# Recognizing a strand in a Bacteroidales DUF4269 protein

A tyrosine on a β-strand is the landmark of this site on a DUF4269 domain-containing protein from Bacteroidales. It offers a partner both an aromatic ring to lie against and a hydroxyl for hydrogen bonding. The partner here is a minibinder of 68 residues. Every structure described is a prediction, and every verdict on binding is computed from those structures rather than measured.

Target: MNWKDIEYLSSGNERQQKAYHVLKKTNVLSVLQEYDPILVGTIPIGIDIKDSDLDIICNTRDLKGFQKIVAENFSQYKPFAGYFKEDAFVASFRYDGTEIEIYAKDKPSFTQNGYRHMLIEHRILNMAGEKFREEIIELKKQGYKTEPAFGKLLNLTKPYTDLLELEKLSDTELKSILP

Starting binder: QKEVLFNGQTKEEFKEFVKKHFPELYDKYLKNASDEKLERYLKKVLEEQKNFVDLGKGLEEVFKEISQ

Backbone model:
């Protein structure tokens, strides 16, 4: 799957199609194209709920230059926020009822935890089937964050780190630990 | 526009921003705050944020000062 190509959203569920519209209207992926942007999170993998936001990860070693570009292009979409957090720059803004979050750091985008979490979660969802997907969505509606929801169903005590360890498993090994 | 840390216009936008990005500060200072106190937080943050070195610490200092 090429996650950098958003065309899969245009034929997806209602929130995926809304995401496609928002991404096209804000032009955010094109504006950020030199920073290796990837749409991650729950909407790409179909475990979105009401008020799910669009999460975009980026790679840059010039975080201050990145901050300027983001503010210049997106601060018109209120409420806008942009700030530094540890080794990253975080921005958020709202368009047409959808919140967009941008997270950038000096790390290749496909090695960032946001992408890795999405990949292993997608892989688990495909293997575990529709009932497991529905259970994840139900936990998220109850207020669980995504990784803790997977942790609950897979009995993982530290879901943010434990899920990343699962990416090392073969498909046979991974299927053996699913309910 | 120059570097912008937060440009929300309402106490509701501010409350949701802090809830999402600084949940410990939300739980401690905003979750049960009166509308009047939320407006005072927002106003002070909008006035002072250009001087914040760290957004989270700046927010906390404003909240402590006003929350009494």
């Amino acid at each position: 799957m090429n996650w950098k190509d958003i065309e899969y959203l245009s034929s997806g569920n209602e929130r995926q199609q809304k995401a496609y519209h928002v991404l096209k209207k804000t032009n955010v992926l094109s504006v950020l194209q030199e920073y290796d942007p990837i749409l991650v999170g729950t909407i790409p993998i179909g475990i979105d709920i009401k008020d799910s936001d669009l999460d975009i990860i980026c790679n840059t070693r010039d975080l201050k230059g990145f901050q300027k570009i983001v503010a210049e292009n997106f601060s018109q979409y209120k409420p806008f926020a942009g700030y530094f957090k540890e080794d990253a720059f975080v921005a958020s803004f709202r368009y047409d009822g959808t919140e967009i979050e941008i997270y950038a750091k000096d790390k290749p985008s496909f090695t960032q935890n946001g992408y890795r979490h999405m990949l292993i979660e997608h892989r688990i969802l495909n293997m575990a089937g529709e009932k497991f997907r529905e259970e994840i969505i139900e936990l998220k509606k109850q207020g669980y964050k995504t990784e803790p929801a997977f942790g609950k169903l897979l009995n993982l005590t530290k879901p943010y780190t434990d899920l990343l360890e699962l990416e090392k498993l073969s498909d046979t090994e991974l299927k053996s630990i699913l309910p | 526009q120059k570097e912008v840390l937060f440009n929300g216009q309402t106490k509701e936008e501010f409350k949701e921003f802090v809830k999402k990005h600084f949940p410990e500060l939300y739980d401690k200072y905003l979750k049960n705050a009166s509308d009047e106190k939320l407006e005072r937080y927002l106003k002070k943050v909008l006035e002072e944020q250009k001087n914040f070195v760290d957004l989270g610490k700046g927010l906390e200092e404003v909240f402590k000062e006003i929350s009494q």

The landmark is the target's Tyr83, surrounded by the binder's Phe17, His21, Phe22 and Leu55. Beside it, the binder's first strand pairs with the target backbone at Phe80 and Gly82, while the binder's Lys20 forms salt bridges with the target's Asp53, Glu99 and Glu101. Each mutant is compared with the parent sequence, meaning the best design up to that point.

## The paired strand and the tyrosine's neighbours

L5I leaves predicted binding essentially unchanged. In the binder's first strand, isoleucine makes the same backbone hydrogen bond to the target's Gly82 as leucine does, which makes sense for a bond that uses no side-chain atoms. The binder's Glu3 loses its contact with the target's Gln67, and the parent sequence stays as it is.

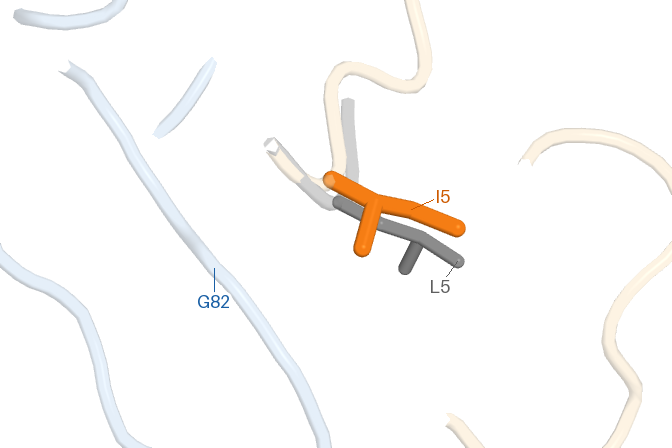
L5I near the target's Gly82, with the old side chain in gray, the new one in orange and target residues in blue. Dashes in these pictures mark polar contacts in a single prediction; the text counts only contacts that most of the models share.

H21I with F22V ranks far lower. In the parent, His21 of the binder's first helix both rests against the target's Tyr83 and hydrogen-bonds to it, and Phe22 touches it from the following loop. The mutant cannot be placed reliably on the target. Both replacements lack rings and isoleucine's side chain cannot hydrogen-bond, so they probably accommodate the tyrosine poorly, though their separate costs are unknown.

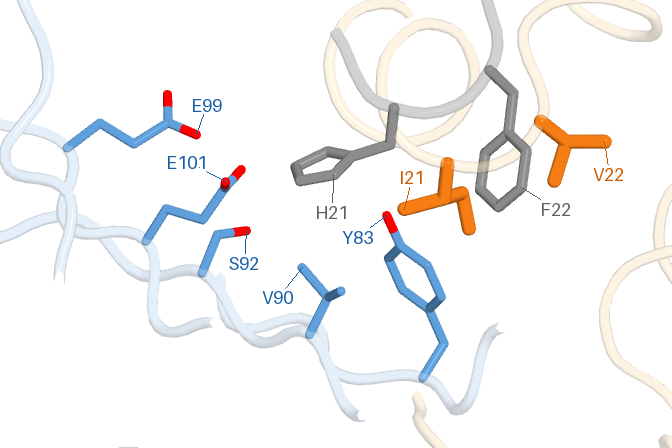
H21I and F22V with the target's Tyr83, Val90, Ser92, Glu99 and Glu101.

Predicted affinity is much lower for Q9L with K20E. The binder's loop residue Gln9 lies against the target's Lys78, and Lys20 faces the acidic cluster. No dependable complex emerges for the mutant. Placing a carboxylate among other carboxylates is the likely problem, although the loss of glutamine's polar amide may contribute.

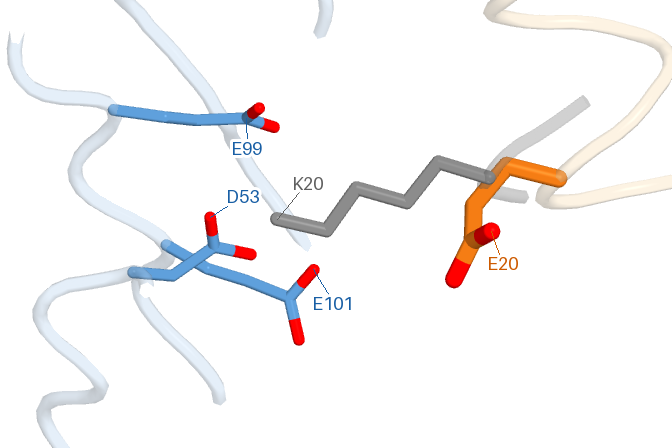
K20E with the target's Asp53, Glu99 and Glu101.

E3L with V4L is expected to hurt. These binder positions, at the entrance to the first strand, originally touch the target's Gln67 and Phe80, respectively. With leucine at both, the binding arrangement becomes uncertain, so the extra hydrophobic surface brings no evident reward.

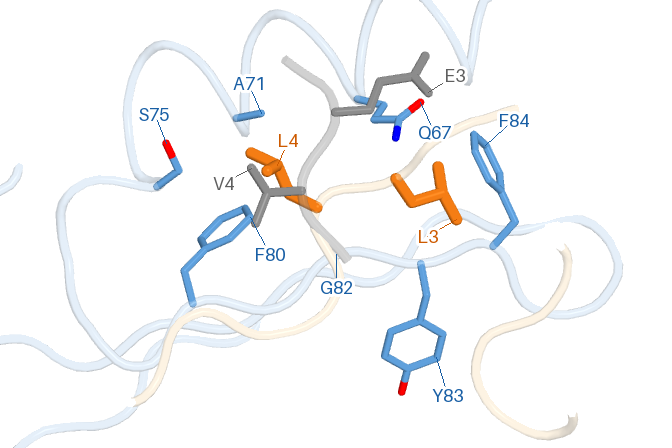
E3L and V4L with target residues including Gln67, Phe80 and Phe84.

Combining V4L with F22I sharply reduces predicted binding. The mutations alter the binder's contacts with the target's Phe80 and Tyr83, and the model no longer settles on a complex. Leucine suits a strand less well than valine, and isoleucine lacks phenylalanine's flat face; either could matter.

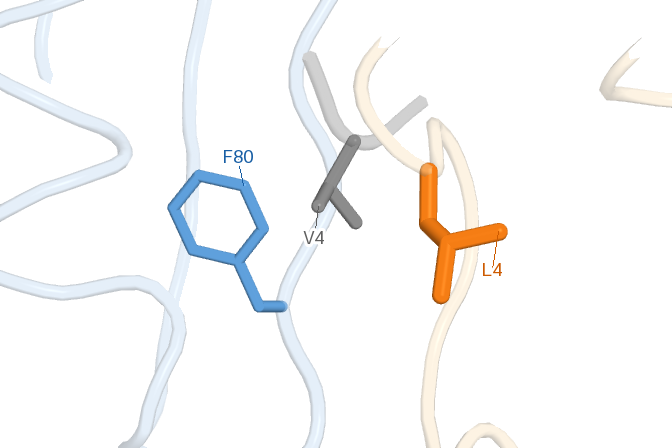
V4L beside the target's Phe80.

E13K with F22Y also ranks far below the parent. Glu13, in the binder's first helix, rests on the target's Pro79, while Phe22 meets Tyr83. The mutant's placement is unresolved. Lysine may be repelled by the target's nearby Arg94, and the added hydroxyl at position 22 may be hard to accommodate, but the pair does not separate these explanations.

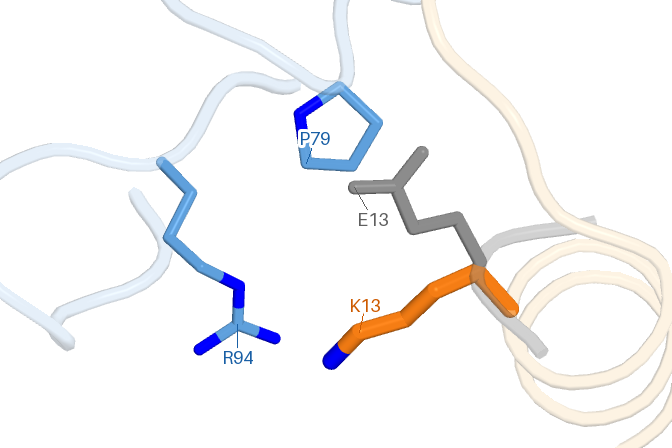
E13K with the target's Pro79 and Arg94.

L5H lowers predicted affinity. The binder's Leu5 supplies the backbone bond to the target's Gly82, and with histidine there the complex is no longer predicted reliably. Since isoleucine is tolerated, the position seems to prefer an aliphatic side chain to a polar ring, even though its hydrogen bond comes from the backbone.

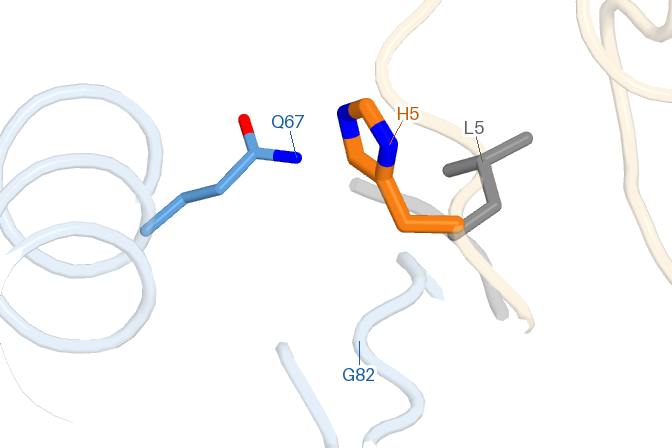
L5H with the target's Gln67 and Gly82.

Q1L with L55Y ranks lower. The binder's terminal Gln1 only grazes the target's Glu72, whereas Leu55 reaches Tyr83 from the fourth helix. The mutant has no trustworthy docked structure. Crowding by the larger ring at position 55 is a plausible cause, but remains an inference.

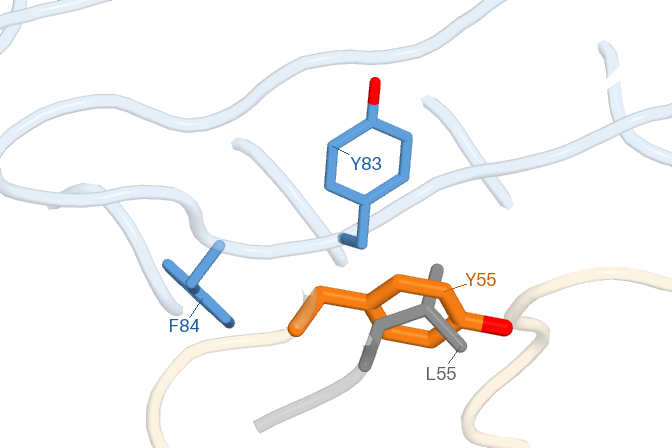
L55Y with the target's Tyr83 and Phe84.

## The charged flanks of the strand

E13D improves predicted binding. Aspartate keeps this binder position against the target's Pro79 and adds a salt bridge to Arg94. The charge is the same as before, so the shorter side chain presumably holds its carboxylate in a more useful place.

The binder also shifts on the target. Its Gln9 now touches Pro79 and hydrogen-bonds to the backbone of Phe80. Its Asn7 gives up packing against Lys78 and Phe80 and the side-chain bond to Phe80, while keeping the backbone pairing. The gain may reflect this whole rearrangement, and E13D joins the parent sequence.

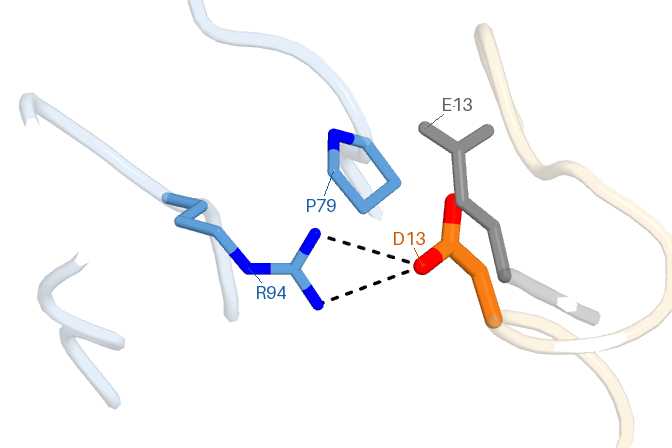
E13D with the target's Pro79 and Arg94.

K20R with L55W is expected to hurt badly. In the new parent, the binder's Lys20 bridges to the target's Asp53 and Glu101, and Leu55 still touches Tyr83. The mutant yields no credible arrangement. Arginine preserves the charge, which casts more suspicion on the bulky tryptophan, although both side chains grow.

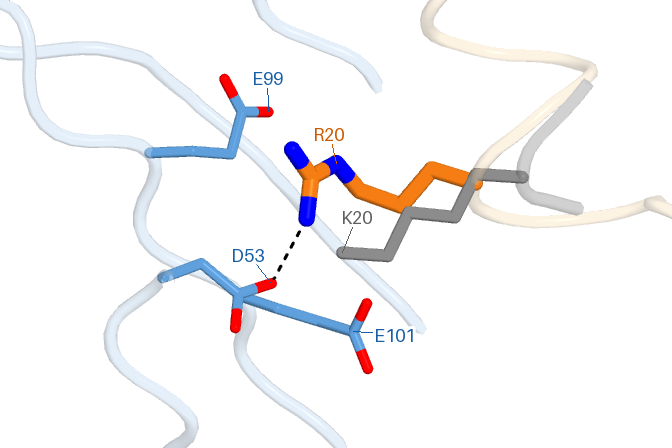
K20R with the target's Asp53, Glu99 and Glu101.

For L5I with N51K, predicted affinity is higher. The binder's Ile5 keeps the backbone bond to the target's Gly82 but lacks the contact with Phe80 that leucine makes in this parent. Position 51, in the binder's third helix, has no consistent target contact as either asparagine or lysine. The contacts therefore do not explain the gain, and the earlier neutral result for L5I comes from a different parent. Both mutations are carried forward.

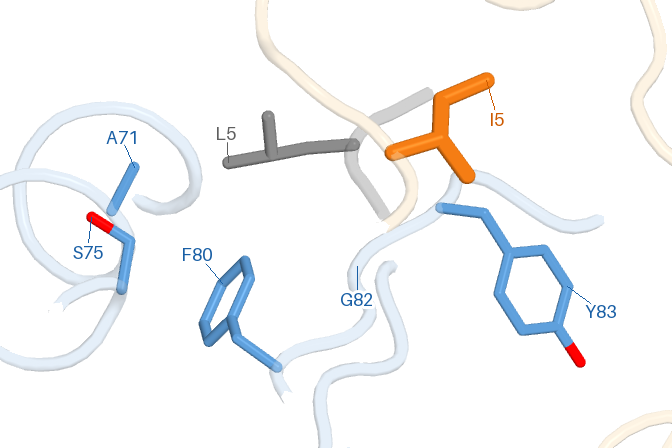
L5I with target residues including Phe80, Gly82 and Tyr83.

K20R with F22M reduces predicted binding. The binder's Arg20 retains lysine's salt bridges to the target's Asp53 and Glu101, but Met22 fails to maintain phenylalanine's contact with Tyr83. This points toward the missing ring as the cause, since a flexible methionine may supply hydrophobicity without the right shape. It does not establish that arginine is harmless.

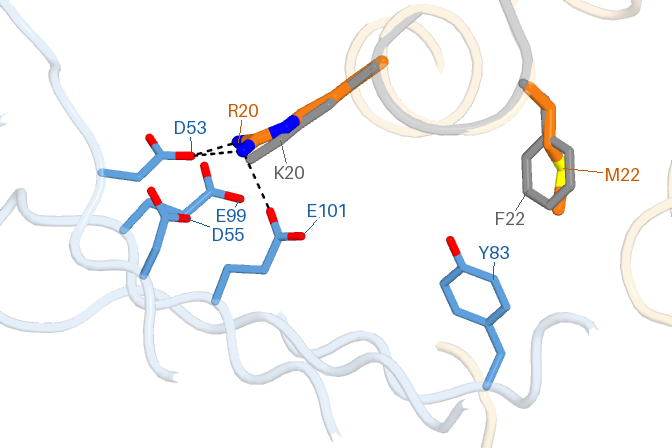
K20R and F22M with target residues including Asp53, Tyr83 and Glu101.

## The binder's loops and first helix

E3M with Q9G ranks below the parent. The binder's Met3 keeps glutamate's contact with the target's Gln67 and also reaches Ala71, Phe80 and Phe89. Gly9, however, scarcely meets Pro79 and loses glutamine's hydrogen bond to the Phe80 backbone. The binder's Phe6 moves from the target's Ala81 to Pro79, and its Asn7 loses a bond to the Ser75 backbone. The new hydrophobic contacts apparently cannot offset a less well anchored loop.

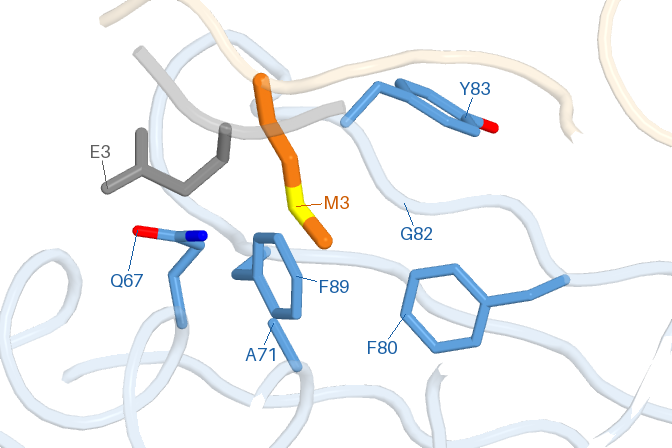
E3M with target residues including Gln67, Ala71, Phe80 and Phe89.

Predicted binding falls steeply for E3Q with F17W. The binder's Glu3 touches the target's Gln67, and Phe17, in the first helix, lies across Ala81 and Tyr83. How the mutant would sit is unclear. Tryptophan may be too large for that space, although position 3 loses its charge at the same time.

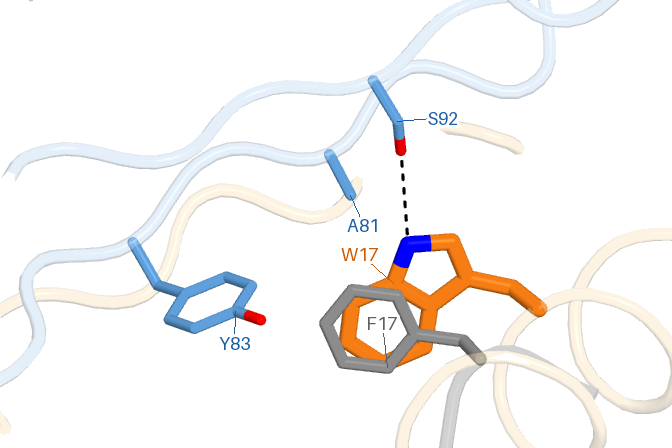
F17W with the target's Ala81, Tyr83 and Ser92.

G8F with H21Y gives a much lower predicted affinity. The binder's Gly8 skims the target's Lys78 and Pro79, and His21 makes its hydrogen bond and ring contact with Tyr83. No reliable complex is found. Phenylalanine could strain a loop shaped around glycine, while tyrosine is longer than histidine and would put its polar group elsewhere.

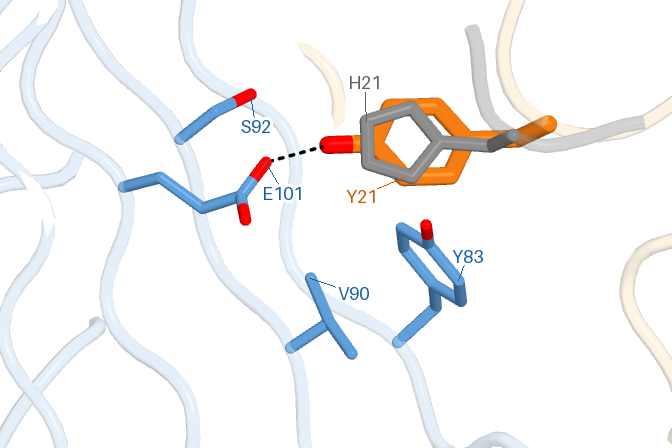
H21Y with the target's Tyr83, Val90, Ser92 and Glu101.

E3Y with K50D is expected to help greatly. The binder's Tyr3 lies against the target's Phe84, whereas glutamate touches Gln67. Nearby, the binder's Gln1 now contacts the target's Lys64, Lys2 hydrogen-bonds through its backbone to Gln67, and Ile5 gains contact with Phe80. Position 50, in the third helix, has no lasting target contact before or after. An aromatic pairing that helps seat the whole N-terminus is an attractive explanation, but an indirect effect of Asp50 cannot be excluded. Both mutations are kept.

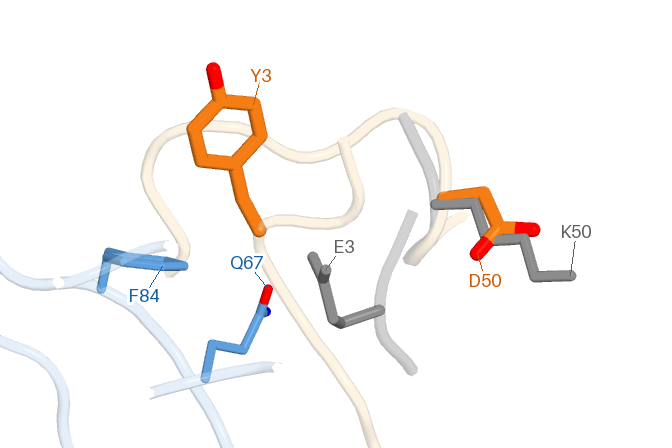
E3Y and K50D, with the old binder overlaid on the new arrangement and the target's Gln67 and Phe84 drawn.

## The assembled interface

This mutant is the best design overall. It carries E3Y, L5I, E13D, K50D and N51K, ranks far above the starting binder, and has a confidently predicted interface.

Final binder: QKYVIFNGQTKEDFKEFVKKHFPELYDKYLKNASDEKLERYLKKVLEEQDKFVDLGKGLEEVFKEISQ

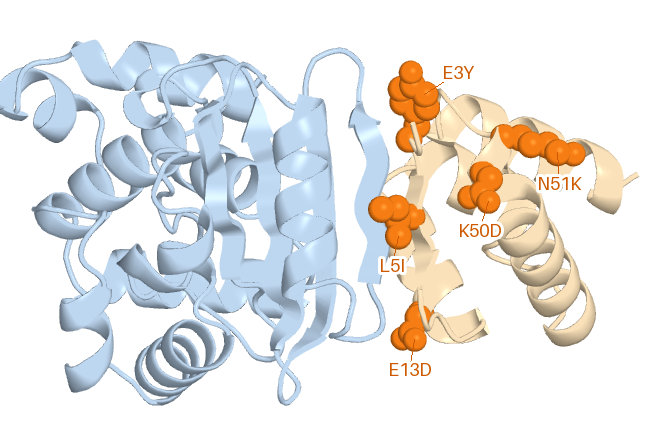
The whole final complex, with the target in pale blue, the binder in pale orange and side chains that differ from the start as orange spheres.

The predictions favor a binder that pairs its backbone with the target's Phe80 and Gly82 through positions 7 and 5, with leucine or isoleucine at 5 rather than histidine. Around this pairing, the binder's Phe6 covers the target's Ala81, and the amides of Asn7 and Gln9 bond to the backbone at Ser75 and Phe80. The best design also sets a tyrosine at position 3 against the target's Phe84.

On the flanks, the predictions favor complementary charges: a short acidic side chain at binder position 13 for the target's Arg94, and lysine at 20 for Asp53 and Glu101. Charge reversals at these positions are best avoided.

Around the target's Tyr83, the favored binder residues remain Phe17, His21, Phe22 and Leu55. Every mutant that alters this group ranks lower, though each carries more than one mutation. The cautious reading is to avoid larger rings at 17, 21 and 55, and to keep both the hydrogen-bonding histidine at 21 and the plain aromatic ring at 22.